Binding a protein whose surface mixes oily side chains, charged groups and exposed backbone is a problem of exchange: whatever the binder covers gives up its water and needs a suitable partner in return. The target here was a PepSY domain-containing protein from an unclassified Salinisphaera, possibly a single domain of it, and the binder was an antibody Fv. All structures and changes in binding were computed, and none was checked by experiment.

Target sequence: MFGAPARLFGACALAMLPAITIAAPNVPISECLDAAAAVKPGEFAKVEYLDPSAEGVPAFVIEVRDNAGGSWELSCDARSGAIYEIESEVPGPDDPRFAGTAELTTADAEARALALVPGRILEVEYEVDANGDPVFELDIEDSDGVERKIEVHAVTGEILETSVEHWEIGIEASERR

Starting Fv: VH: QVQLVQSGAELKKPGSSVKVSCKASGYTFTKSAINWVKQAPGQGLEWIGRIVPGNGGTHYNQDFKDKATLTVDKSTNTAYMELSSLRSEDTAVYYCAREGLLGLDDWGQGTLVTVSS VL: DIQMTQSPSTLSASVGDRVTITCKASENIFDVLSWYQQKPGKAPKLLIYGASSLQTGVPSRFSGSGSGTDFTLTISSLQPDDFATYYCGQHIKRRATFGQGTKVEVK

Folding the sequences together gives this model.
């Protein structure tokens, strides 16, 4: 056996390791907070834990209020501690950065999100992505009590992202329902 | 410097109500939730609930949902907890605490509520 | 509701002792775990947040470890100021719960 058939050298010896599927532990929340502060200085308002995130990995999403009063969401890969996404949040759909190009109303976005995930709308947030595109983010509690996040493009109505929220701490910039 | 100053001790009769105040200073009142915690004599800490000052939203411990009512007055940076239908087991020190992101990082000095006939 | 169970309930120790207090959550709370210190007649004080991070001004003899459901507070060399009651607490999903407390008292 240890003279090993030739086919074992390239692949099978790959340590087809046991079925223990222990996911790598998450980094401490403080590691992601430190990384977020290095990218966007300010006050932390909220942390949410998504598993899966839209990227398919577990993520801490950290809201930072900068010194100028701007609100930012920073996504931290919960396994590596790396910041992989930054988005700005605007106060409402009438903000010029959102309203200037948005074609959908909040009600339009709600209807599209509820068609995908039937349930109760908990919160609607208004974001401007890195390309300057307006995006609705909707939190929906589904019939099983699972909180799902749905992003809807405010021009096209396309469902851009979905994720599952397990918990959050802190307070929202916007009102929860 | 964050500071939470609570109203003074109360001596109440069974069946009455009490409203405890918690005046906040040293931070932006709407940026942090205020939590309320009960500690009966010789006992541990028992979470009552929390209130988000910006919108008045509340979350309650199930055991207190019919006992406590949490409110805020944003114009005075003051949080309130009202306890109704007081009974002897409501005798306790009640704390307000500012919710930091990762824990309750600033606490009021406590308010003793005594319920006796 | 997430139940928090501390052990031991009471601990007798001498100055200089290494003190260990454990806290077990009834379900996964990740690292959203805080430790509080309370002295008689005083409000609780946050010592450790995020399971392992020291609050500003807390002496380095305090440390926290753990994640998921099992957590530990350690005082490496007990000082006279450390005789107090200690609580763990969690607040995921915006609903807090506390352990029943561990009283650390003079042997």
């Amino acid at each position: 056996m240890f003279g090993a058939p030739a086919r074992l050298f390239g692949a099978c010896a790959l340590a087809m390791l046991p079925a223990i599927t222990i996911a790598a532990p998450n980094v401490p929340i403080s590691e992601c907070l430190d990384a977020a502060a290095a990218v966007k200085p300010g006050e932390f308002a909220k942390v949410e834990y998504l598993d899966p995130s839209a990227e398919g990995v577990p993520a801490f999403v950290i809201e930072v209020r900068d010194n100028a009063g701007g609100s930012w969401e920073l996504s931290c890969d919960a396994r590596s501690g790396a910041i992989y996404e930054i988005e700005s949040e605007v106060p409402g759909p009438d903000d010029p950065r959102f309203a200037g190009t948005a074609e959908l109303t909040t009600a339009d976005a709600e209807a599209r999100a509820l068609a995908l995930v039937p349930g109760r709308i908990l919160e609607v947030e208004y974001e401007v992505d890195a390309n300057g595109d307006p995006v609705f983010e909707l939190d929906i509690e589904d019939s099983d009590g699972v909180e799902r996040k749905i992003e809807v493009h405010a021009v096209t109505g396309e469902i851009l992202e979905t994720s599952v929220e397990h918990w959050e701490i802190g307070i929202e910039a916007s009102e929860r329902r | 410097q964050v500071q939470l100053v609570q109203s003074g001790a109360e001596l109440k009769k069974p069946g009455s109500s009490v409203k405890v105040s918690c005046k906040a200073s040293g931070y932006t009142f709407t940026k942090s939730a205020i939590n309320w915690v009960k500690q009966a004599p010789g006992q541990g800490l028992e979470w009552i609930g929390r209130i988000v000052p910006g919108n008045g939203g509340t979350h309650y411990n199930q055991d207190f949902k019919d006992k406590a009512t949490l409110t805020v007055d944003k114009s005075t940076n003051t949080a309130y907890m009202e306890l109704s239908s007081l009974r002897s087991e409501d005798t306790a020190v009640y704390y307000c605490a500012r919710e930091g992101l990762l824990g309750l990082d600033d606490w009021g000095q406590g308010t003793l509520v005594t319920v006796s006939s | 509701d997430i139940q928090m169970t501390q052990s031991p309930s009471t601990l007798s120790a001498s100055v200089g002792d290494r003190v260990t207090i454990t806290c077990k959550a009834s379900e996964n709370i990740f690292d959203v775990l805080s430790w509080y210190q309370q002295k008689p007649g005083k409000a609780p004080k946050l010592l450790i947040y995020g399971a392992s991070s020291l609050q500003t001004g807390v002496p380095s003899r305090f440390s926290g470890s753990g994640s998921g459901t099992d957590f530990t507070l350690t005082i490496s060399s007990l000082q006279p100021d450390d005789f107090a009651t200690y609580y763990c607490g969690q607040h995921i999903k915006r609903r807090a719960t506390f352990g029943q407390g561990t009283k650390v008292e003079v042997k």

Numbering runs sequentially along each chain. Binder residues carry VH or VL, and all others are the target's.

In the starting model, VH L101 lay against target L33, F44, K46, V47 and I169, while VL F30, V32 and I92 gathered around W167. VH K31 formed a salt bridge with E43, and VL R94 formed one with E168. This Fv was the first working design.

The first design carried VH L101N, which I read as a large predicted loss for binding. The CDR-H3 leucine had covered a mostly hydrophobic patch, and an amide of similar size probably could not repay the cost of leaving water there. No reliable pose emerged, so its contacts could not be examined, and the leucine stayed.

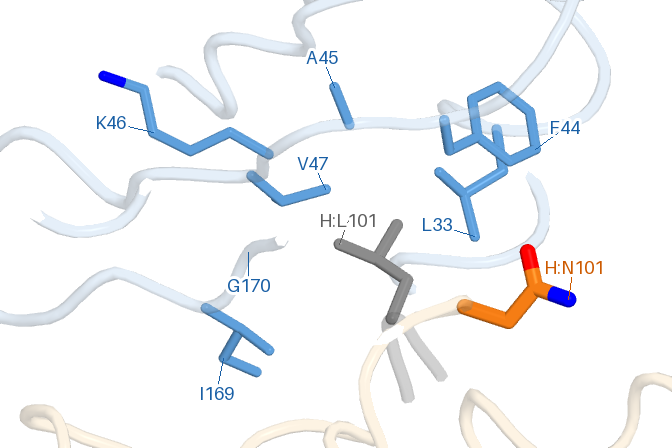
VH L101N near target L33, F44, K46, V47 and I169, with the old side chain gray, the new one orange and target residues blue. Throughout, dashed lines are the polar contacts of just the one model drawn; the text counts only contacts that most of the models share.

Next came VH N55Q/L102A, with predicted affinity maintained. VH Q55 reached target S174 and hydrogen-bonded to its backbone, where asparagine had made no lasting contact, while VH A102 gave up the leucine's packing on I29 and L33. The effects may have cancelled or both been small. Neither substitution was kept.

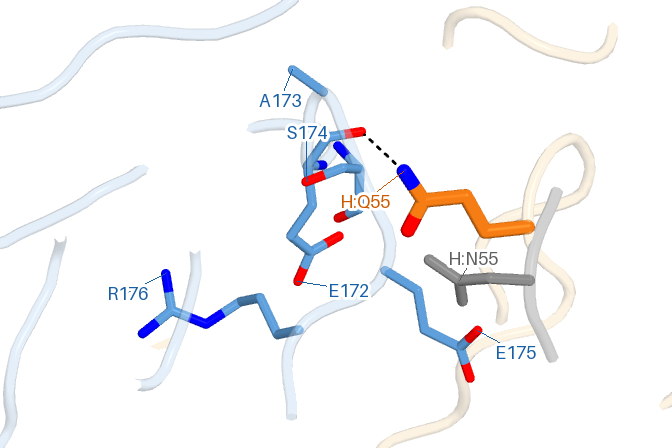
VH N55Q beside target E172 to R176.

Introducing VH L101I was expected to make binding tighter. Isoleucine retained L33, F44, K46 and V47 but lost I169, and VL Y49 gained contact with target S30. Preserving hydrophobic character plausibly explained the tolerance, though the contacts did not clearly explain the gain. This became the working design.

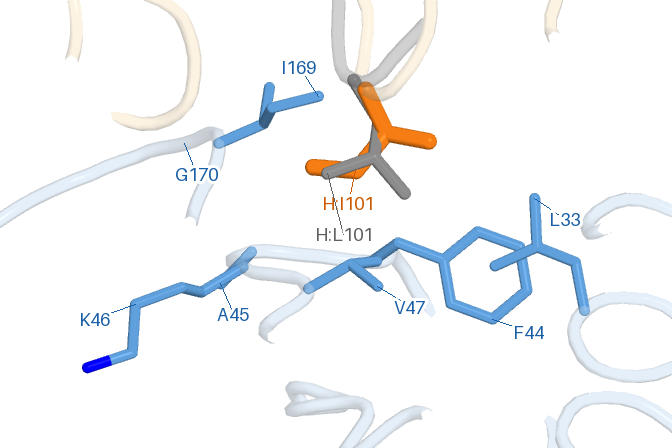
VH L101I among target L33, F44, K46, V47 and I169.

VL D31E, in CDR-L1, was predicted to be indistinguishable from the working design. Aspartate had rested on target I29, whereas the longer glutamate only grazed N26, suggesting that this packing was worth little. It was not carried forward.

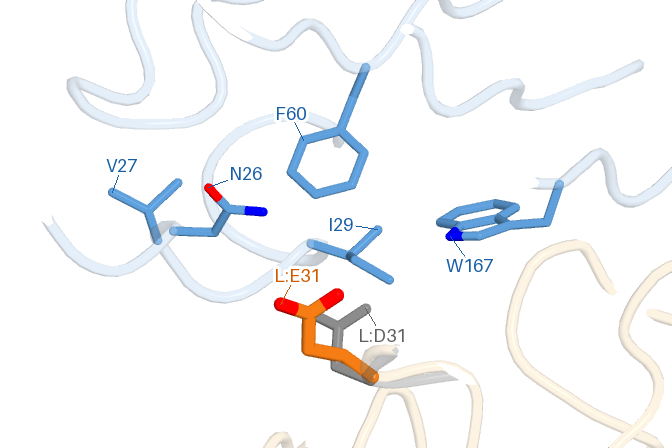
VL D31E near target N26 and I29.

The modeled complex suggested that VH V52K/VL R94G left binding about the same. VH K52 still lay on target I171, as valine had, while VL G94 surrendered salt bridges to E168 and E172. Those bridges may have been offset by the arginine's nearness to target R176, although the paired substitutions left this uncertain. The working design stood.

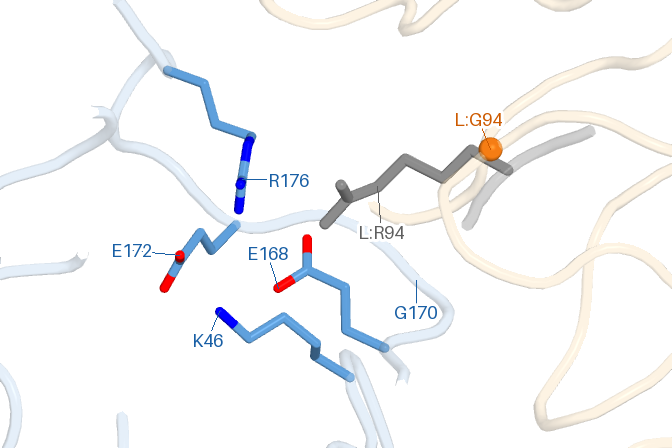
VL R94G near target E168, E172 and R176.

VL F30Y looked to me like a non-event for predicted binding. The ring still met target Y49, H166 and W167, and tyrosine added a hydrogen bond to H166. Such a bond may merely replace one to water, and phenylalanine was retained.

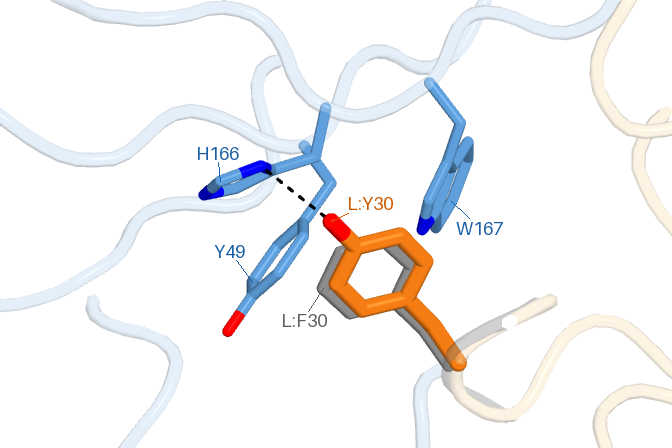
VL F30Y against target Y49, H166 and W167.

With VL R94N, predicted affinity improved. In place of the arginine's salt bridges, this CDR-L3 asparagine paired backbone to backbone with target E168, packed on I169 and hydrogen-bonded to the G170 backbone. A short, neutral amide apparently suited the end of this strand better than a long cation near R176. The substitution joined the working design.

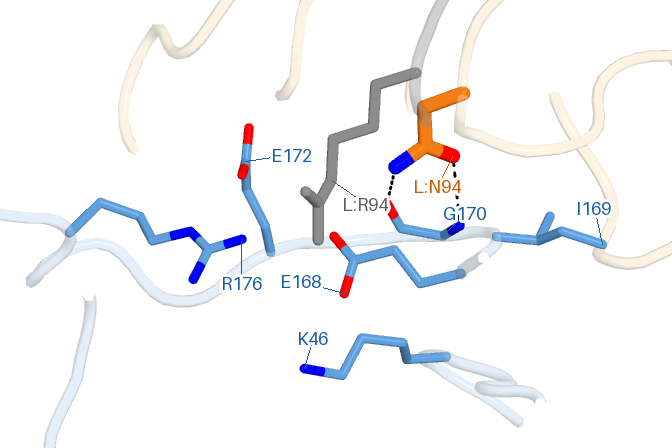
VL R94N beside target E168, I169, G170 and R176.

Adding VH K31R/I101L was expected to tighten binding. VH R31 kept the salt bridge to target E43 and packed against R65 despite their like charges, as flat guanidinium groups can. The isoleucine had by now touched only K46 and V47, and restoring leucine recovered L33, F44 and I169, though VL N94 lost its backbone pairing with E168. Neither substitution could be credited alone, and both were carried forward.

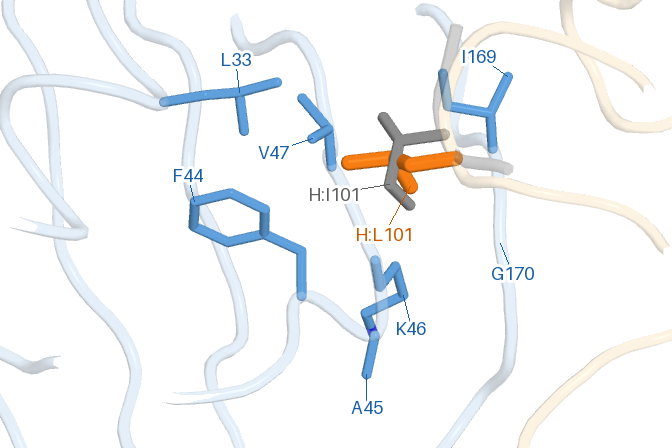
VH I101L among target L33, F44, K46, V47 and I169.

VL D31E/K93N was predicted to bind more tightly than the working design. VL E31 kept contact with target P28 and the hydrogen bond to the I29 backbone. VL N93 preserved the lysine's packing on W167 and backbone pairing with E168, and added a hydrogen bond to the E168 backbone. Since VL D31E had been neutral earlier, asparagine was the likelier cause, but the background had changed. Both entered the working design.

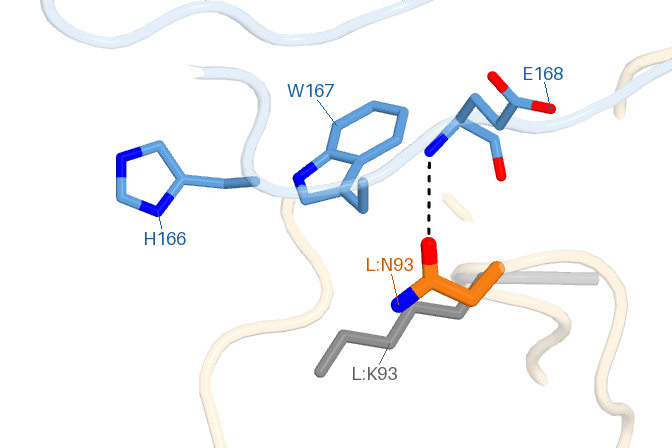
VL K93N beside target H166, W167 and E168.

The model suggested that VH E99Y greatly loosened binding. Glutamate had only brushed target G170 and I171, and tyrosine did little more, while VH L101 lost L33 and VL F30 lost F60. Its own contacts did not explain the result, though the bulky ring may have disturbed CDR-H3. Glutamate stayed.

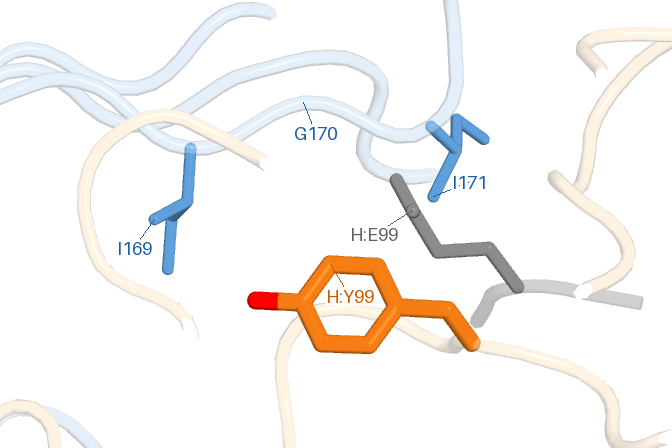
VH E99Y near target I169, G170 and I171.

I read VL N93H as a large predicted loss. Histidine still touched target W167 but no longer hydrogen-bonded to E168, even through its backbone. The ring probably could not fit while the loop lay close along the strand, and it was not adopted.

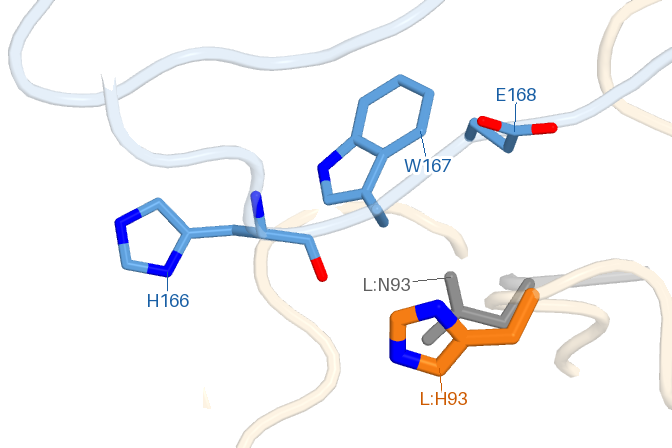
VL N93H beside target H166, W167 and E168.

For VL N94D, predicted affinity worsened sharply. Packing on target I169 and the hydrogen bond to G170 disappeared, leaving a carboxylate near E168. Aspartate has nearly the shape of asparagine, so charge repulsion and the missing amide donor were the likely causes. Asparagine remained.

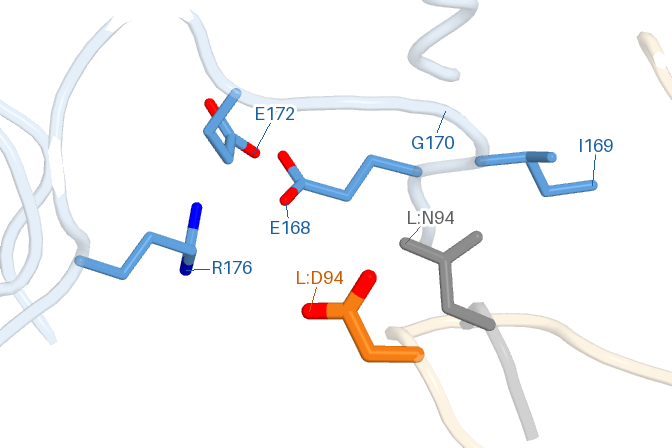
VL N94D near target E168, I169 and G170.

Adding VH N55I was expected to make little difference. The CDR-H2 asparagine's hydrogen bond to the target E172 backbone gave way to packing on E172, S174 and E175. This loop seemed to accept polar and nonpolar neighbors alike, and the working design was unchanged.

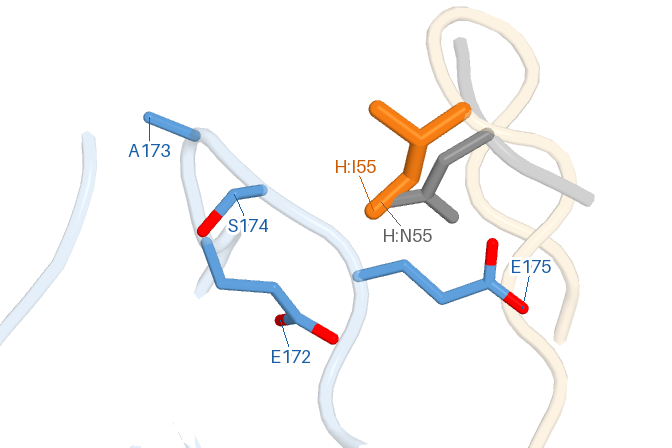
VH N55I beside target E172, S174 and E175.

VL E31I was predicted to bind more loosely than the working design. Isoleucine gained packing on target I29, F60 and W167 but lost P28 and the hydrogen bond to the I29 backbone, while VH L101 and VL H91 both lost I169. The new hydrophobic contacts apparently came at the expense of existing ones, so glutamate was kept.

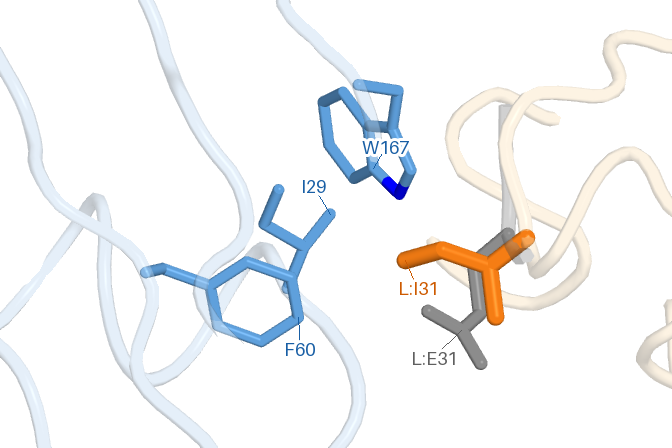
VL E31I near target I29, F60 and W167, with the old binder laid onto the new pose.

The modeled complex suggested that VL N93R loosened binding greatly. Arginine lost both the W167 packing and the hydrogen bonds to E168, which it scarcely reached. Lysine had managed the backbone pairing, so a poor fit of the guanidinium seemed likelier than a penalty for length or charge alone. The substitution was dropped.

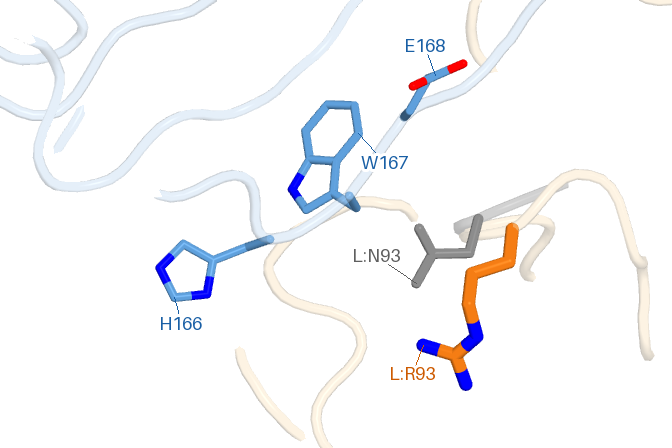
VL N93R beside target H166, W167 and E168.

I judged VH R31Y/VL N94D a predicted loss for binding. The pose shifted, with VH Y31 trading the E43 salt bridge for packing on E43, A45, R65 and R176, and VH T28 hydrogen-bonding to E43. VL D94 again sat near E168, without the I169 and G170 contacts. The loss was milder than with VL N94D alone, so tyrosine may have compensated in part, but neither substitution was kept.

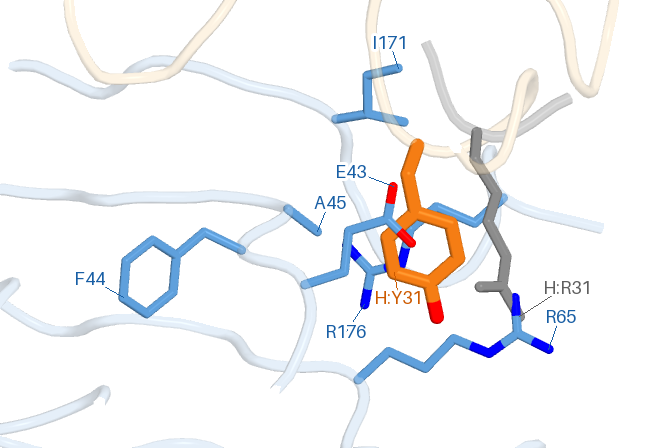
VH R31Y near target E43, A45, R65 and R176.

The best design overall therefore carried VH K31R and VL D31E/K93N/R94N. It was predicted to bind far better than the start, with a confidently modeled interface.

Final Fv: VH: QVQLVQSGAELKKPGSSVKVSCKASGYTFTRSAINWVKQAPGQGLEWIGRIVPGNGGTHYNQDFKDKATLTVDKSTNTAYMELSSLRSEDTAVYYCAREGLLGLDDWGQGTLVTVSS VL: DIQMTQSPSTLSASVGDRVTITCKASENIFEVLSWYQQKPGKAPKLLIYGASSLQTGVPSRFSGSGSGTDFTLTISSLQPDDFATYYCGQHINNRATFGQGTKVEVK

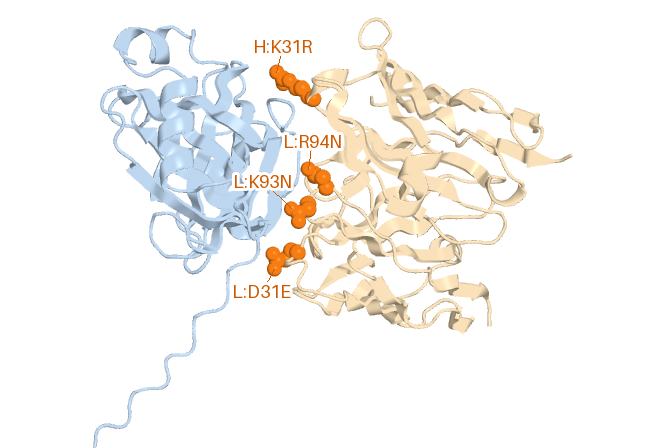
The final complex, with the target pale blue, the binder pale orange and side chains that differ from the start as orange spheres.

For this target, the predictions favored a branched hydrophobic residue at VH 101, leucine or isoleucine depending on context, over the patch around L33, F44, K46 and V47. They favored asparagines at VL 93 and 94, lying along W167 to G170 and hydrogen-bonding to its backbone. The best model also placed an aromatic ring at VL 30 against Y49 and W167, an acidic residue at VL 31 by the I29 backbone, and arginine at VH 31 opposite E43, while VH 55 was permissive. The predictions disfavored asparagine at VH 101, tyrosine in place of VH E99, isoleucine at VL 31, histidine or arginine at VL 93, and a negative charge at VL 94 next to target E168.